ClpS is a bacterial adapter protein that delivers substrates to the ATP-dependent Clp protease. The site addressed here was a helical surface rich in charged side chains, and the binder was a nanobody, numbered sequentially along its chain rather than by an antibody scheme.

Target sequence: MPDDTPTQRQEDDTEFESELPTVVAPKVALVFHDDPETPADFVLHLLERFCGQDETRAREIVRRLADKGQAVAGEFNQAVGRIKLGQVQEAARGKYPFRATLEPLD

Starting nanobody: DVQLQESGGGLVQAGGSLRLSCAASGSVTFGYISGWWRQAPGKEREFVARIRYFGDTELADSVKGRFTISIDSAENTLALQMNRLKPEDTAVYYCFARSVDDYWGQGTQVTVSS

Co-folded model of the target and the binder:
Amino acid sequence: MPDDTPTQRQEDDTEFESELPTVVAPKVALVFHDDPETPADFVLHLLERFCGQDETRAREIVRRLADKGQAVAGEFNQAVGRIKLGQVQEAARGKYPFRATLEPLD
Amino acid sequence: DVQLQESGGGLVQAGGSLRLSCAASGSVTFGYISGWWRQAPGKEREFVARIRYFGDTELADSVKGRFTISIDSAENTLALQMNRLKPEDTAVYYCFARSVDDYWGQGTQVTVSS
């Protein structure tokens, strides 16, 4: 079976283990936006390589992207989210009209 | 509806070579994860070779150095070059493509005689 791909590690933080009062660093959603020219297989690649998604989850995200016009590719603290945004934008630069944004989670 | 179609199987003498081809149709491509699995009678289907479009290939230990996997993006085909074939390579060979969904071919018989 082709399903022997490594299990994706969960990236969620344990947000409330700290002393009171603790401000949890803001989290952002990296949001991918659909367009008619960017191939689905390229988006699957971005999700696996840059966004920490395993194959199963990446395929679910791409289905949502096609169905809803946008989909959350991952949730990160703001600093990491900016890095991930830059990485996916650079991968698509000059190749596809692919667009991603960072959105507040609240 | 058949979206992956294998060809190139057949009967070959030990030590010989065969080239399997898999043509994709409709919306199916080999742009994410693609490969070949095989199944001998009475055995479970086993991994043979896998390729990601952007580089990485992986071969089962039993076929390393003898088999090569490749993609022809212009023809939308996946190929398996099989050299120095052994009777143990006798099996039905299945093409596989993973994109948003998984696709399997119907299989092509490879028979290696002594």

At the outset, the nanobody's CDR1 lay against the target's Asp41, Leu44, Glu48 and Glu55. CDR2 met those same glutamates and target His45, while CDR3 reached from target Asp41 across to Glu55, Arg59, Val62 and Arg63. All structures and outcomes described here were predicted, and none was measured. Each trial began from the template, meaning the best design up to that point.

## Trial 1: Y32A and D101E

With Y32A in CDR1 and D101E in CDR3, the nanobody ranked far worse than the starting template. Its Tyr32 had rested on target Asp41 and Leu44 and hydrogen-bonded to Glu48, while its Asp101 had paired with target Arg63. The variant could not be placed reliably. Glutamate preserves the charge, so losing the tyrosine was the likelier cause, though the changes were not separated.

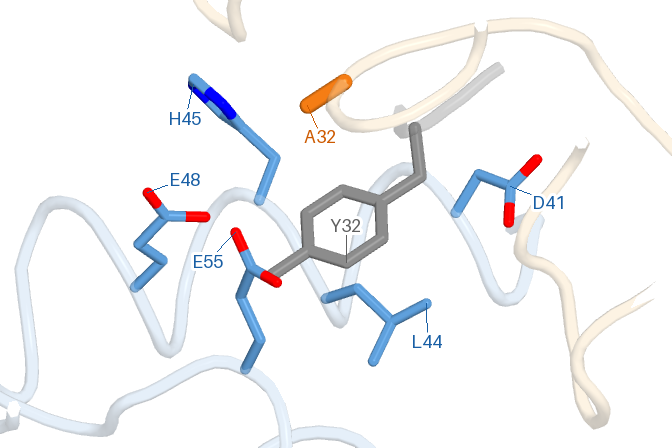
Y32A laid onto the template's pose near target Asp41, Leu44 and Glu48, with the old side chain gray, the new one orange and target residues blue. Here and below, any dashes link polar atoms that lie close in one sampled model; the text counts only contacts that most of the models share.

## Trial 2: S99I

S99I in CDR3 ranked better and became the template. The serine's hydrogen bond to target Asp41 disappeared, but the backbone bond to target Arg59 survived. The binder's Tyr32 also shifted its packing from target Asp41 to Glu48 and Glu55. Since isoleucine made no new contact itself, the benefit may have come from this reseating.

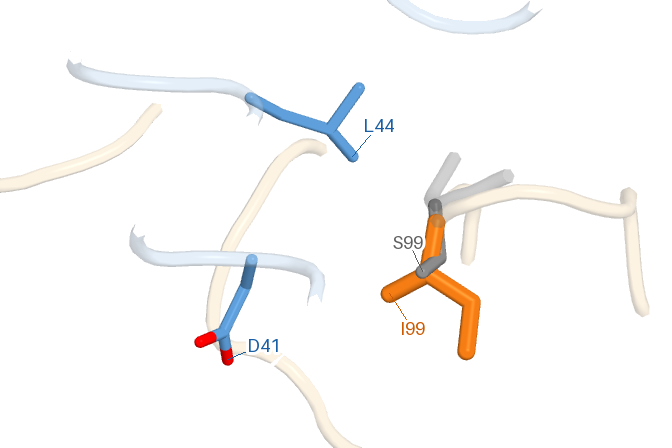
S99I beside target Asp41 and Leu44.

## Trial 3: R52N and R98I

Combining R52N in CDR2 with R98I in CDR3 was expected to give a much weaker binder. The nanobody's Arg52 had formed a salt bridge with target Glu48, and its Arg98 another with target Glu55. No dependable pose emerged, plausibly because neutral side chains could not complement those acids.

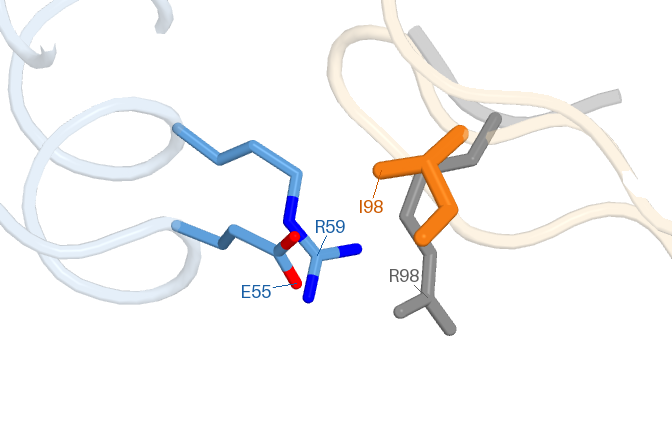
R98I with target Glu55 and Arg59.

## Trial 4: Y53D and I99V

Y53D in CDR2, together with I99V in CDR3, ranked far worse. The binder's Tyr53 had leaned on target His45, whereas its Ile99 held target Arg59 through the backbone, as valine also could. Trading a ring for a carboxylate near an acidic surface seemed the greater liability, but the variant's placement was too uncertain to confirm this.

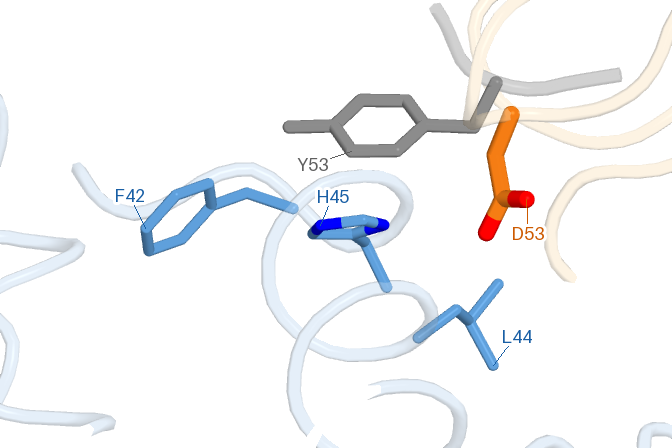
Y53D superimposed on the template's pose, near target Phe42, Leu44 and His45.

## Trial 5: T29W and Y53W

A much weaker binder was predicted for T29W in CDR1 with Y53W in CDR2. In the template, binder Thr29 hydrogen-bonded to target Asp41 and binder Tyr53 touched target His45. The added bulk may have been hard to accommodate, although without a trustworthy pose neither tryptophan could be singled out.

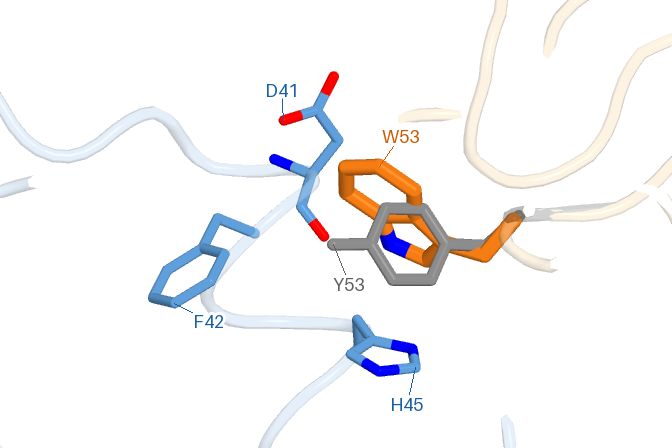
Y53W laid onto the template's pose beside target Asp41, Phe42 and His45.

## Trial 6: T29S

T29S left the ranking about level, and the template kept threonine. Serine made the same hydrogen bond to target Asp41, suggesting that the threonine's methyl group contributed little.

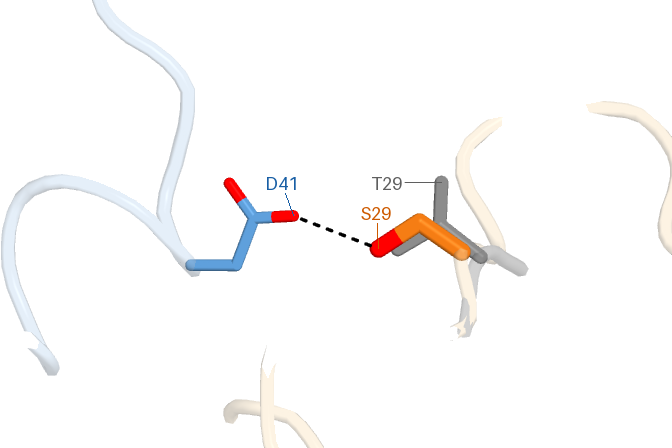
T29S next to target Asp41.

## Trial 7: Y32F

Y32F, made alone, ranked far worse. The binder's tyrosine had been seated against target Leu44, Glu48 and Glu55, with a hydrogen bond to Glu48. Phenylalanine lacks only the hydroxyl, yet the variant found no convincing pose. This pointed to the hydroxyl, a good donor to a carboxylate, as an anchor.

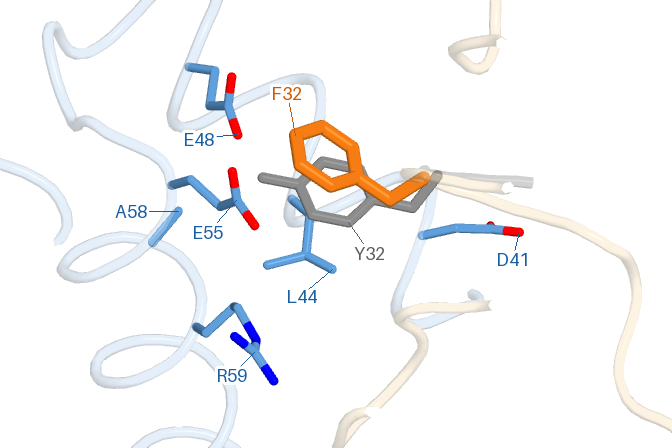
Y32F overlaid on the template's pose among target Leu44, Glu48, Glu55 and Arg59.

## Trial 8: I33S and R52N

The design carrying I33S in CDR1 and R52N in CDR2 was expected to bind much more weakly. Binder Ile33 had contacted target Glu55, and binder Arg52 had paired with target Glu48. Both replacements were shorter, and the complex was poorly defined. Having R52N in common with trial 3 cast suspicion on the lost charge without isolating it.

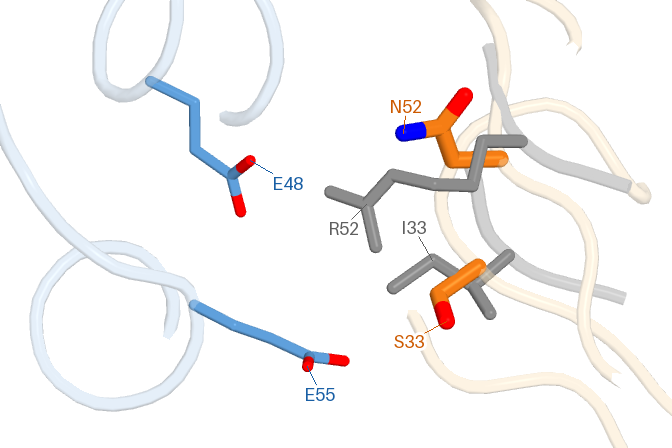
R52N and I33S with target Glu48 and Glu55.

## Trial 9: F54D and D101E

F54D in CDR2 plus D101E in CDR3 ranked far better, and both entered the template. Binder Phe54 had lain against target His45, while the aspartate had no lasting partner. Binder Glu101 maintained the salt bridge to target Arg63. Elsewhere, the binder's Tyr53 gained packing against target Arg49, and its Ile99 against target Asp41. Removing the phenyl ring may have let CDR2 settle differently, or the longer acid may have eased the fit of CDR3; the credit could not be divided.

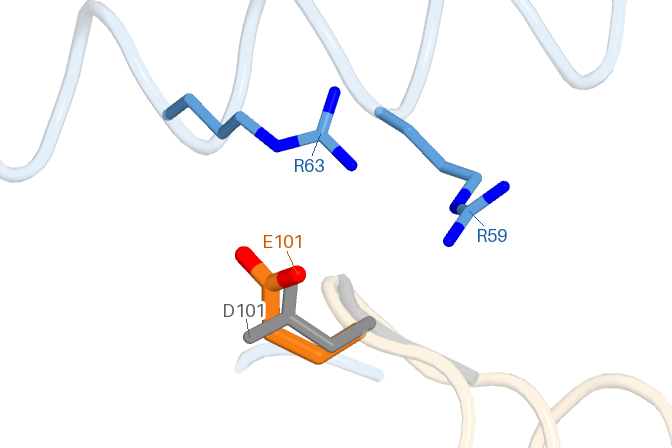
D101E alongside target Arg59 and Arg63.

## Trial 10: R52T and Y53W

The neighbouring CDR2 changes R52T and Y53W ranked far worse. Binder Arg52 had bridged to target Glu48, and binder Tyr53 had covered target His45, Glu48 and Arg49. No reliable arrangement replaced these contacts. Threonine has neither the reach nor the charge of arginine, which offered a possible explanation.

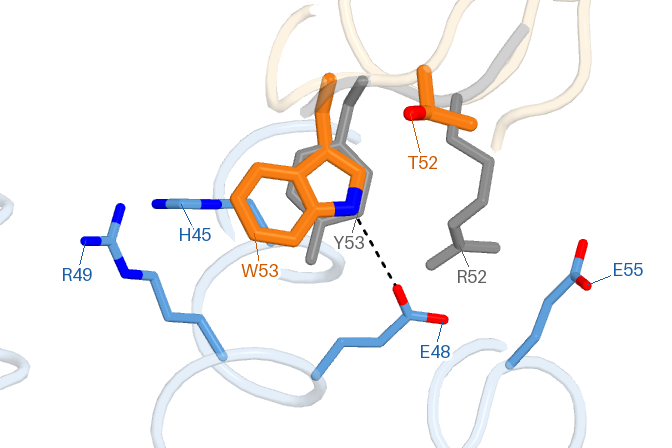
Y53W and R52T near target His45, Glu48, Arg49 and Glu55.

## Trial 11: G31T and R98M

G31T in CDR1 with R98M in CDR3 gave a much weaker predicted binder. The backbone of binder Gly31 had by now been hydrogen-bonding to target His45, and binder Arg98 paired with target Glu55 despite lying close to the target's positive Arg59. The variant's pose was unresolved. Any relief of that repulsion was perhaps outweighed by the missing salt bridge, crowding from threonine, or both.

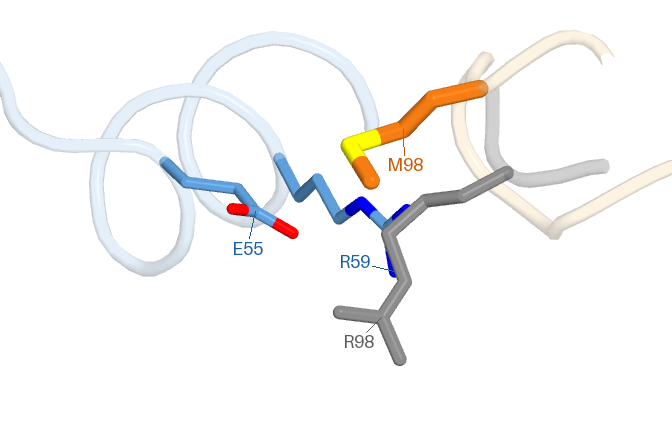
R98M beside target Glu55 and Arg59.

## Trial 12: I33V and Y53W

With I33V and Y53W, the nanobody was expected to be a stronger binder, and it became the template. Its Val33 only grazed target Glu55, where isoleucine had packed. Its Trp53 stayed against target His45 and Arg49 but left Glu48. Meanwhile, binder Arg52 recovered the salt bridge to target Glu55 seen in the starting design, possibly because valine made room. Tryptophan was evidently acceptable here, suggesting that the accompanying changes or the context mattered in trials 5 and 10.

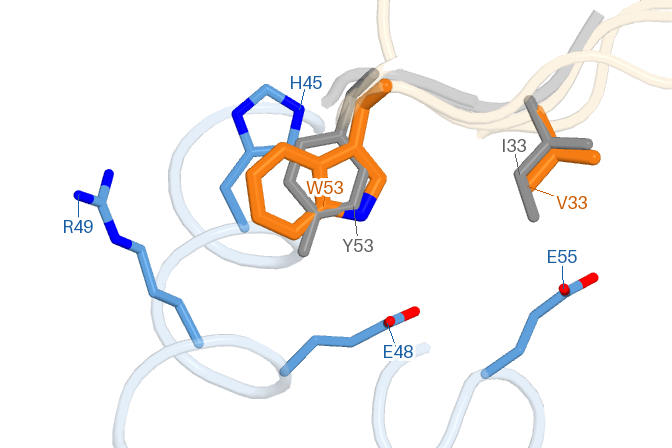
Y53W and I33V with target His45, Glu48, Arg49 and Glu55.

## Trial 13: R52S and D102G

Pairing R52S in CDR2 with D102G in CDR3 made the ranking far worse. Binder Arg52 had engaged target Glu48 and Glu55, and binder Asp102 had engaged target Arg59. Losing charge pairing in both loops probably explained why no credible complex was obtained.

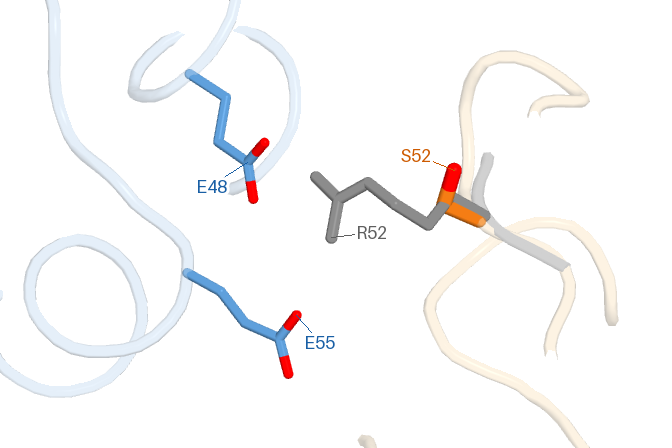
R52S placed on the template's pose by target Glu48 and Glu55.

## Trial 14: W53S

On its own, W53S was predicted to weaken binding greatly. The indole had spread over target His45 and Arg49, both of which offer flat groups to a ring. The serine variant had no well-defined pose, presumably because so small a side chain could not supply that surface.

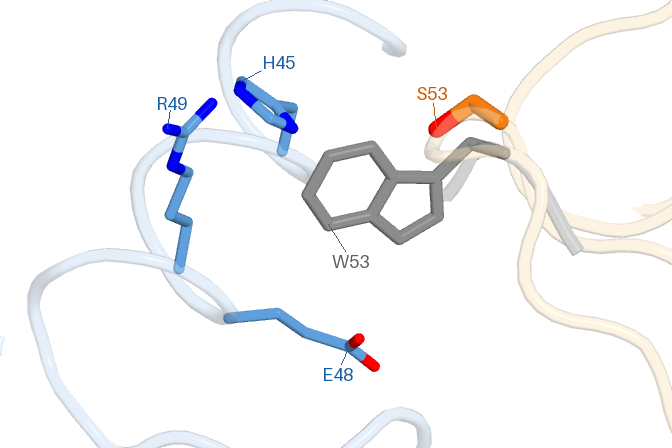
W53S near target His45, Glu48 and Arg49.

## Trial 15: W53F and E101D

W53F with E101D ranked about the same, so the template stood. Binder Phe53 retained the packing against target His45 and Arg49 and added Glu48, consistent with another aromatic ring serving here. The shorter binder Asp101 lost the bridge to target Arg63 and merely brushed Arg59. Either that bridge mattered little or the changes offset each other.

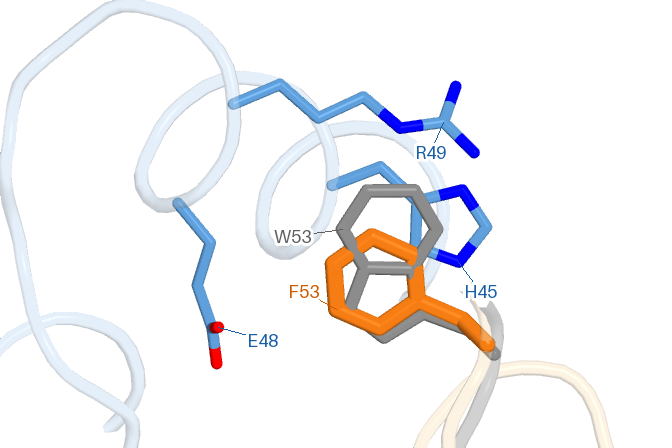
W53F with target His45, Glu48 and Arg49.

## Trial 16: Y32W

Y32W in CDR1 ranked far worse. Tryptophan still hydrogen-bonded to target Glu48 and lay against Leu44, Glu55 and Arg59, but it exchanged packing on Glu48 for Ala58. Binder Ile99 also lost touch with target Asp41. The larger ring may have disturbed the fit, though these modest differences did not fully explain the size of the drop.

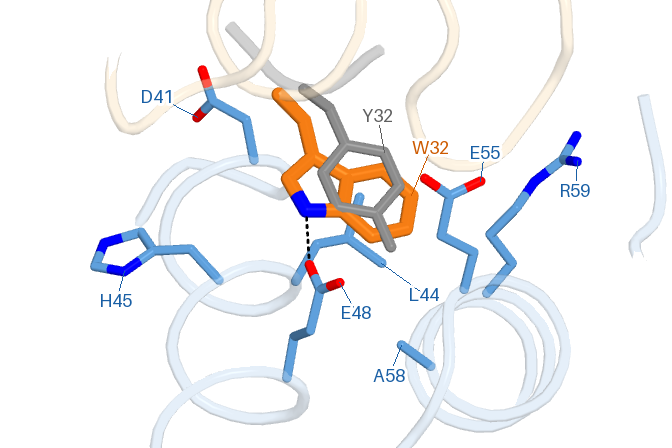
Y32W among target Leu44, Glu48, Glu55, Ala58 and Arg59.

## Trial 17: G31P

The CDR1 change G31P was expected to produce a much weaker binder. Glycine had made a backbone hydrogen bond to target His45, and the proline variant could not be positioned with confidence. Proline restricts the backbone and lacks an amide hydrogen; like threonine earlier, it may also have needed room that the loop lacked.

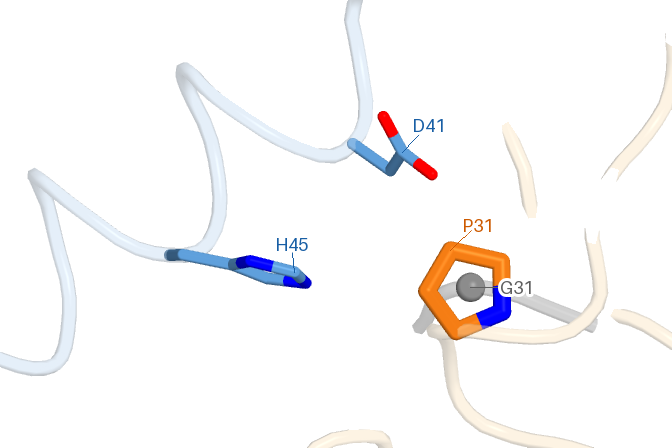
G31P laid onto the template's pose near target Asp41 and His45.

## The resulting design

The best design came from trial 12. It carried I33V, Y53W, F54D, S99I and D101E, had a confidently predicted interface, and ranked far better than the start.

Final nanobody: DVQLQESGGGLVQAGGSLRLSCAASGSVTFGYVSGWWRQAPGKEREFVARIRWDGDTELADSVKGRFTISIDSAENTLALQMNRLKPEDTAVYYCFARIVEDYWGQGTQVTVSS

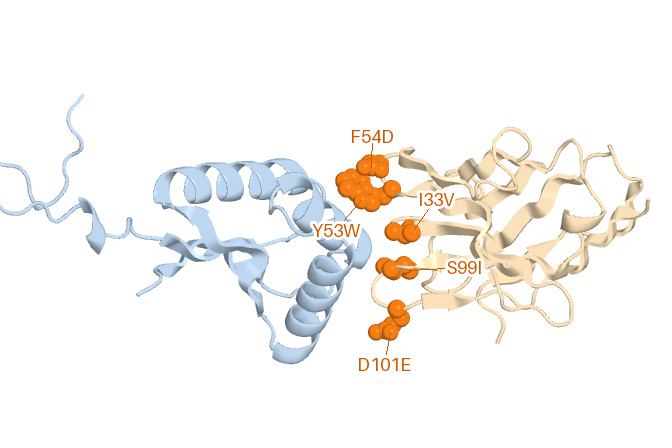
The final complex, with ClpS pale blue, the nanobody pale orange and side chains that differ from the start as orange spheres.

## What ClpS wants from a binder

The predictions favored tyrosine at binder position 32, packed by target Leu44 and hydrogen-bonded to Glu48, and an aromatic ring at binder position 53 over target His45 and Arg49. They also favored matching charges: binder Arg52 and Arg98 facing target Glu48 and Glu55, and acids at binder positions 101 and 102 facing target Arg63 and Arg59, although those positions were only changed alongside others. The backbone of binder Ile99 and Val100 held the same target arginines, with Val100 resting on target Val62 and isoleucine preferred to serine at 99.

There was latitude for serine at binder position 29, valine at 33 and aspartate at 54. The changes to avoid, on these predictions, were replacing binder Tyr32 even with another aromatic, putting a small polar residue at 53, adding a side chain at Gly31, or neutralizing the binder's interface arginines.